Substitutions in a minibinder against V-type ATP synthase subunit F

The target is bacterial V-type ATP synthase subunit F: MKFFCIADEDTVRGFRLAGVAGEAAAAAGEASRLLEKVMNEPDCAIVILTSTVADLIRDRVEELRLERDCPLIVEIPGPEGRAAGTRSLRDFVQEAVGIRLGQSEGP

The starting binder is: MSEKEKKEIEKAKEKQMKRIEKLMKRAEKLMKKKPARKVAKALKGYLEIHQPLLKILQGKAFIDQAKEDVDILEEGIDELEKKAENN

Modelled complex:
């Protein structure tokens, strides 16, 4: 299983030091293109997005979480320190396991 | 950042790393069962990514986010194990 980071340049550099490949994206078009490139890889990848990048392509990220087994998408806090992606991960887990975790979720 | 806060952050990182390792072993066992294999692989992948993240990202906000993610993944593994045990 391979990791791929799509984030700001500083975050990508940090991941590369840890042995994780990645490319920087500052605009929705760049982020979308990189995500599509990963989707076309033969191996199931894990895509790491900062919240800033994920927000640029939010609809696509949510669509992929629900539609596909691969790539797996993990959001991390960006430069803003934002706690993100928890609702999306919970939805994925609930669907994948076929459970309703004992939480009421508005819309 | 005080030395006390730095120690608390390091303790929190170590706690989540140990949780992740244990949960990944549980997911691996589930991957050996055909009905659970695909879902267990996905849950393991989500757990696995947090190891490099905790290694390179610093700050309480990230550790709190990682804990929330691991909590959610543990709930999923718990339920998948229950389904694998029940007919």

Every structure and binding effect described here is computed, and none is measured.

What does p.Gly45Ile/p.Glu68Thr do to the starting binder? It is predicted to be harmful, so the start remains the template, the best design so far, on which each variant is built. In the template, binder Gly45 in helix 2 grazes target Ile46 and Leu72, and binder Glu68 in helix 3 hydrogen-bonds to target Thr86. The variant has no reliable modelled placement. Crowding by isoleucine or loss of the hydrogen bond could be responsible.

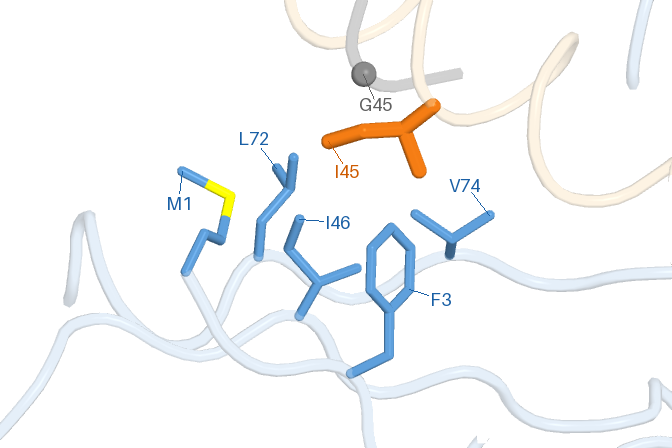
Binder p.Gly45Ile, with the old side chain gray, the new one orange and target residues, including Ile46 and Leu72, blue. Throughout, dashed lines are the polar contacts of just the one model drawn; a bond that most other predictions lack is treated as absent in the text.

How does p.Ile56His/p.Glu79Phe fare? It is a poorer predicted binder. The template rests Ile56 against target Ala18 and Glu79 against target Val97, while the variant's position is uncertain. Polar histidine may suit the nonpolar spot at target Ala18 less well, but the two effects cannot be separated.

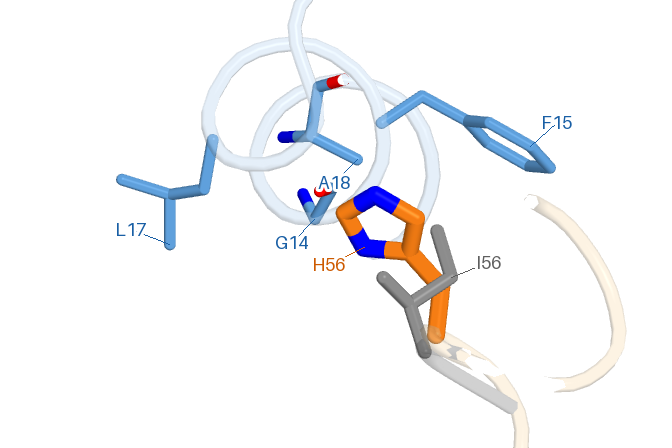
Binder p.Ile56His, laid onto the template's pose, near target Phe15 and Ala18.

What follows from p.Lys38Gln/p.Ile72Gln? The pair is predicted to be harmful. Binder Lys38 forms a salt bridge with target Asp69, and binder Ile72 nestles among target Thr86, Leu89, Arg90 and Val93. No dependable complex emerges for the variant. Glutamine removes a charge at one site and a hydrophobic side chain at the other, and this pair alone cannot show which matters.

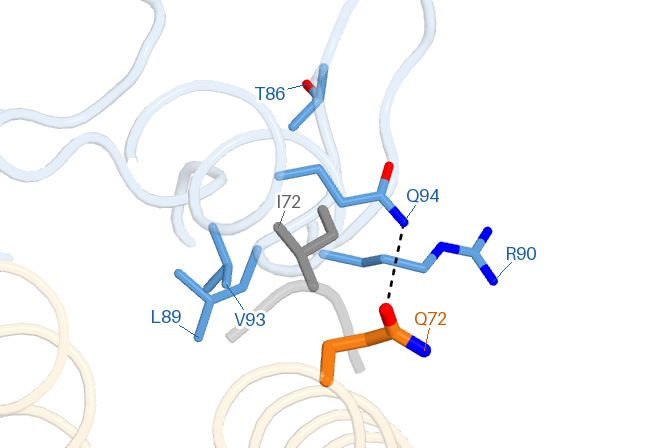
Binder p.Ile72Gln with target Thr86, Leu89, Arg90 and Val93.

What happens with p.Ala42Gly/p.Phe62Ser? It is predicted to be harmless, with no real gain, so the template stays. Binder Ala42 lies against target Phe92, whereas glycine only brushes target Leu72. Serine gives up the contact of binder Phe62 with target Ile76. New contacts may compensate: binder Glu48 forms a salt bridge with target Lys2 and leans on Ile46, and binder Pro52 meets target Val20.

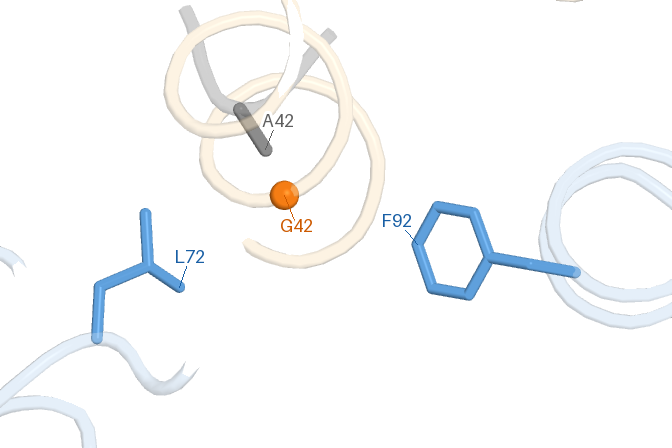
Binder p.Ala42Gly beside target Leu72 and Phe92.

How does p.Leu53Phe/p.Ile72Leu compare with the template? Its predicted binding is poorer. Binder Leu53 originally touches target Phe15, and binder Ile72 sits against the target helix bearing Leu89 and Val93. Both replacements are hydrophobic, so shape may be the difficulty, although the variant cannot be placed well enough to tell.

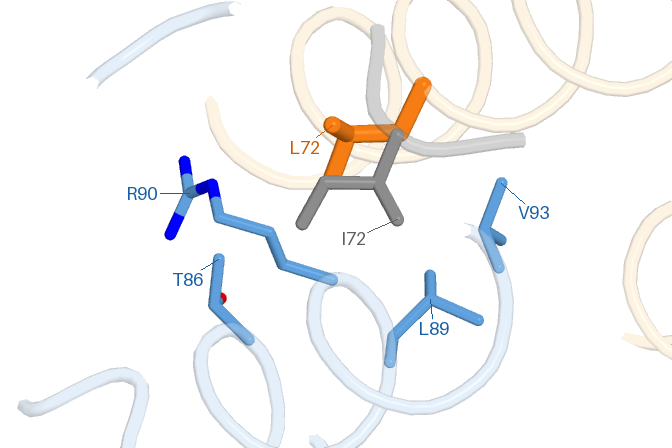
Binder p.Ile72Leu among target Thr86, Leu89, Arg90 and Val93.

What is the effect of p.Val39Ile/p.Tyr46Thr? These substitutions are predicted to be harmful. In the template, binder Val39 touches target Ala96 and Val97. Binder Tyr46 hydrogen-bonds to target Arg65 and the Ile73 backbone while lying against Val74, Leu89 and Phe92. Threonine is probably too short to fill that pocket, though the variant's contacts are unresolved and isoleucine may contribute.

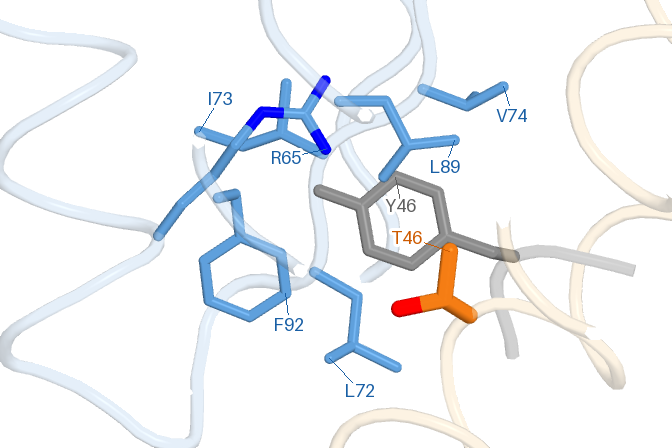
Binder p.Tyr46Thr with target Arg65, Ile73, Val74, Leu89 and Phe92.

And p.Glu48Asn/p.Glu75Pro? This variant is a poorer predicted binder, with no trustworthy placement. Binder Glu48 only skims target Met1 and Phe3, whereas binder Glu75 forms a salt bridge with target Arg90. Proline cannot keep that bridge and, lacking a backbone amide hydrogen, may also distort helix 3.

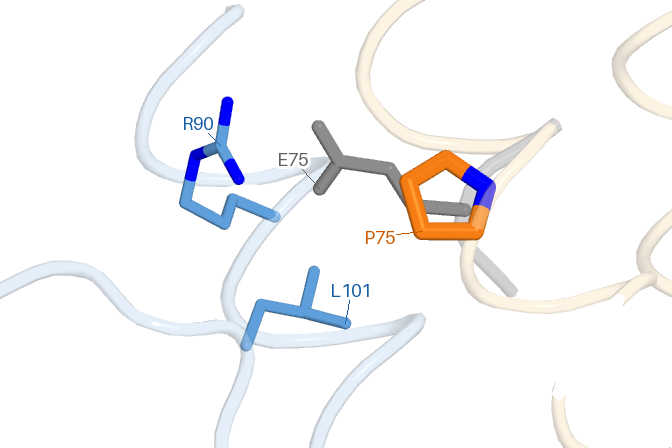
Binder p.Glu75Pro, laid onto the template's pose, near target Arg90 and Leu101.

What comes of p.Gly45Phe/p.Lys83Thr? The combination is predicted to be harmful. Binder Gly45 lies just beside target Ile46 and Leu72, and binder Lys83 makes only glancing contact with target Val97, Gly98 and Ile99. Neither variant that enlarges Gly45 yields a convincing complex, which suggests little room there, though each carries a second substitution.

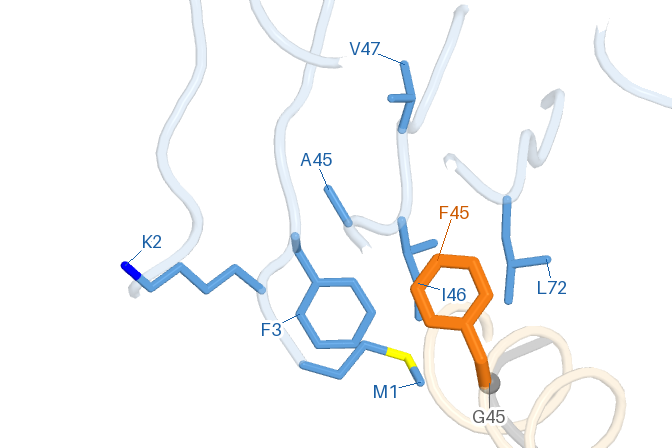
Binder p.Gly45Phe, laid onto the template's pose, near target Phe3, Ile46 and Leu72.

How does p.Ile49Ala/p.Phe62Trp fare? It is predicted to be helpful and becomes the template. Binder Ala49 keeps isoleucine's contacts with target Phe3 and Ile46 but loses Ile48 and Val74, and binder His50 now reaches that valine. Binder Trp62 retains target Ile76 and extends to Pro77. The broader ring may cover more nonpolar surface, or alanine may let helix 2 settle closer, but neither can be credited alone.

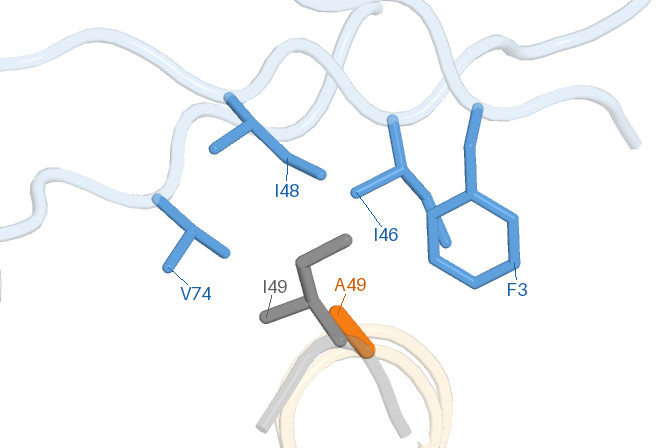
Binder p.Ile49Ala with target Phe3, Ile46, Ile48 and Val74.

What does p.Pro52Phe do? It gives a far better predicted binder and is carried forward. Binder Pro52 touches target Phe3, while phenylalanine spans both Phe3 and Val20. Elsewhere, binder Glu48 meets target Met1, binder Ala61 meets target Pro77, and binder Gln65 hydrogen-bonds to the backbone of target Glu75, though binder Glu68 loses its bond to target Thr86. The ring plausibly fills a hydrophobic patch, and removing proline may also make helix 2 more regular.

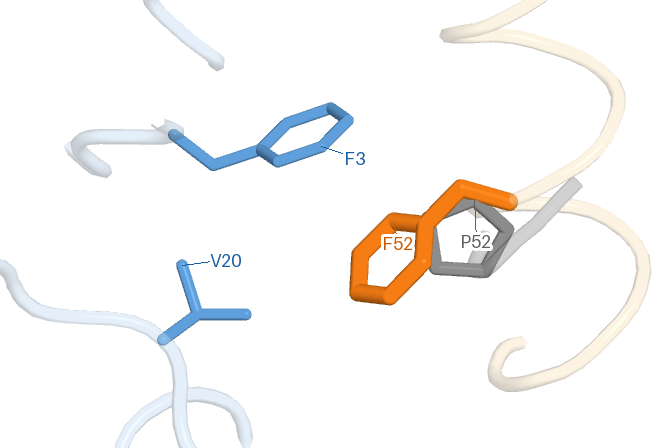
Binder p.Pro52Phe beside target Phe3 and Val20.

What happens with p.Val39Leu/p.Ala42Lys? The pair is predicted to be helpful, and both join the template. Binder Leu39 reaches target Val97 as well as Ala96, valine's only partner in the preceding template. Binder Ala42 hardly reaches target Leu72 and Phe92, whereas lysine lies along both, touches Asp69 and hydrogen-bonds to the backbone of Arg65 and Arg68. Together, the longer side chains seem to outweigh a lost contact between binder Leu43 and target Val93.

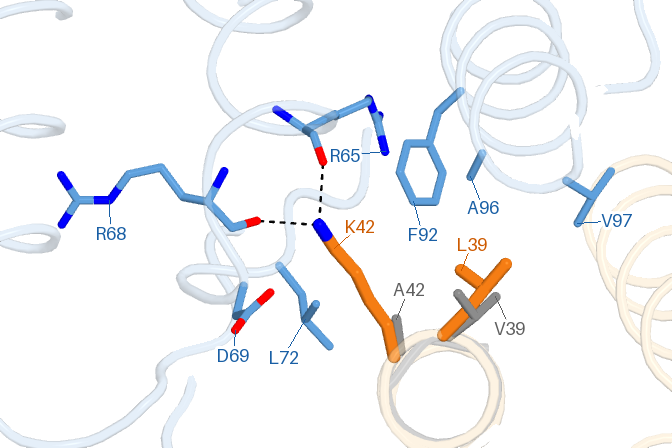
Binder p.Val39Leu/p.Ala42Lys with target Arg65, Arg68, Leu72, Phe92, Ala96 and Val97.

How does p.Ile72Leu/p.Glu79Arg compare? It is a poorer predicted binder, so the template stands. Binder Leu72 keeps target Thr86 and Arg90 but loses the hydrophobic Leu89 and Val93. Binder Arg79 touches target Val97 just as glutamate does, and binder Gln65 gains target Ala83. Both variants containing Leu72 fall behind, suggesting that isoleucine's branching fits better, although neither isolates it.

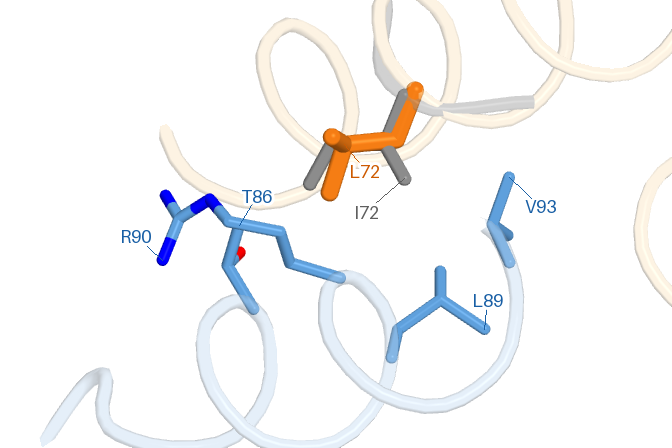
Binder p.Ile72Leu beside target Thr86, Leu89, Arg90 and Val93.

What is the effect of p.Tyr46Arg? It is predicted to be very harmful. Binder Tyr46 hydrogen-bonds to target Arg65 and contacts Leu72, Val74, Leu89 and Phe92. Arginine keeps only Phe92 and brings its positive charge close to that of Arg65. Binder Lys42 also loses target Leu72 and its bond to the Arg65 backbone. Repulsion and lost packing probably explain the drop, despite new polar contacts with target Asp69 and Thr86.

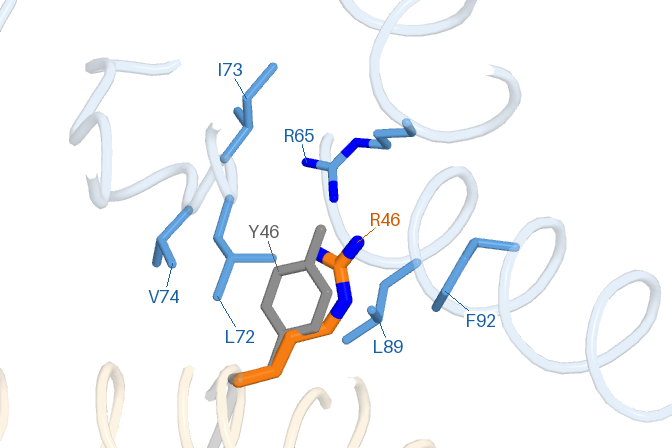
Binder p.Tyr46Arg with target Arg65, Leu72, Val74, Leu89 and Phe92.

What comes of p.Phe52Arg/p.Leu73Lys? The result is a far poorer predicted binder. Binder Arg52 stays on target Phe3 and hydrogen-bonds to the Met1 backbone, but leaves Val20. Binder Lys73 loses leucine's hold on target Leu89, and binder Tyr46 parts from target Arg65 and Leu89. Charged groups probably suit these hydrophobic surfaces badly, though each substitution's share is unknown.

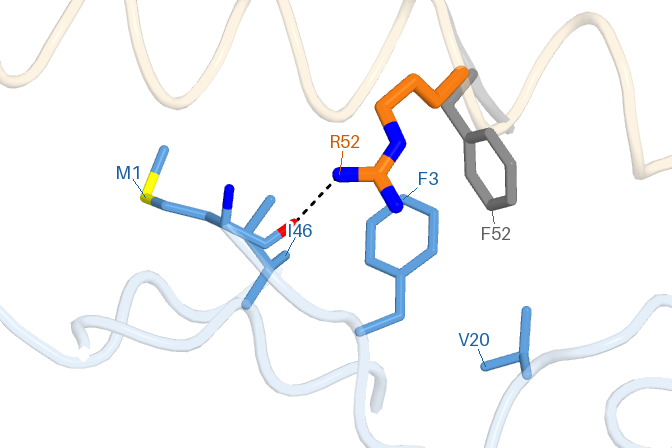
Binder p.Phe52Arg near target Met1, Phe3, Val20 and Ile46.

And p.Lys42Gln? Predicted binding is about the same, and the template keeps lysine. Binder Gln42 drops the bonds to the backbone of target Arg65 and Arg68, but still touches Leu72 and hydrogen-bonds to Arg100. Binder Leu39 takes over the contact with target Phe92. Lysine's charge and particular hydrogen bonds therefore appear replaceable.

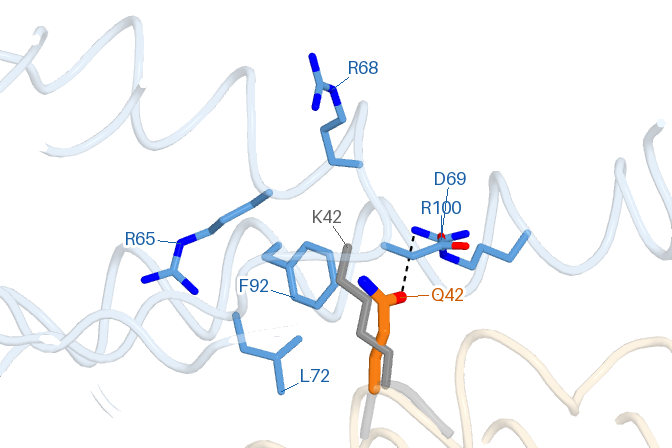
Binder p.Lys42Gln with target Arg65, Arg68, Leu72, Phe92 and Arg100.

What does p.Lys38Ala do? It is predicted to be harmless, but brings no advantage and is not kept. Binder Lys38 lies against target Asp69 and forms a salt bridge with it, while alanine makes no lasting contact. The bridge seems to add little, perhaps because water competes for both charges.

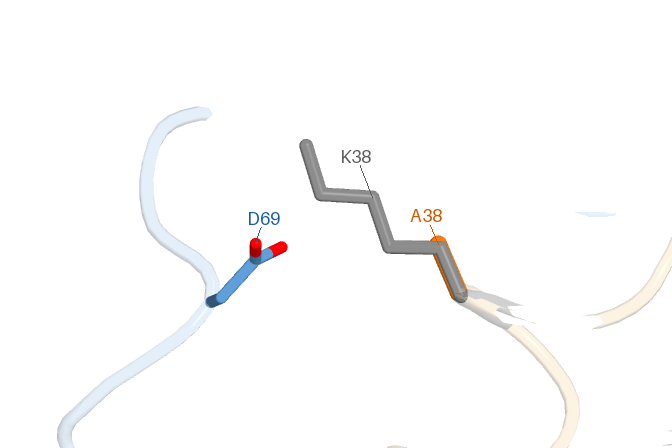
Binder p.Lys38Ala beside target Asp69.

The best design overall carries p.Val39Leu/p.Ala42Lys/p.Ile49Ala/p.Pro52Phe/p.Phe62Trp. It is a far better predicted binder than the start, with a confidently modelled interface. Its sequence is: MSEKEKKEIEKAKEKQMKRIEKLMKRAEKLMKKKPARKLAKKLKGYLEAHQFLLKILQGKAWIDQAKEDVDILEEGIDELEKKAENN

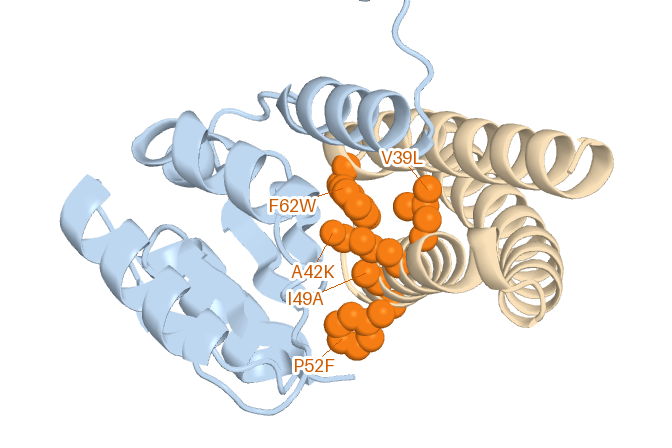
The whole final complex, with the target pale blue, the binder pale orange and side chains that differ from the start as orange spheres.

What, then, does this target want from a binder? The predictions favor a largely hydrophobic face across helices 2 and 3. The clearest preferences are for binder Phe52 against target Phe3 and Val20, and for binder Tyr46, which combines an aromatic ring with a hydrogen bond to target Arg65. Evidence from paired substitutions also favors, on the binder, small Ala49 with broad Trp62, Leu39 with a long polar side chain at 42, and hydrophobic Ile72 and Leu73 facing target Leu89. Lysine or glutamine serves at binder position 42, and the salt bridge at 38 looks optional.

The predictions argue most directly against arginine at binder position 46 and proline at 52. Less certainly, because these come in pairs, they disfavor positive charge at 52 and 73, bulk at 45, a short side chain at 46, leucine or glutamine at 72, and proline at 75.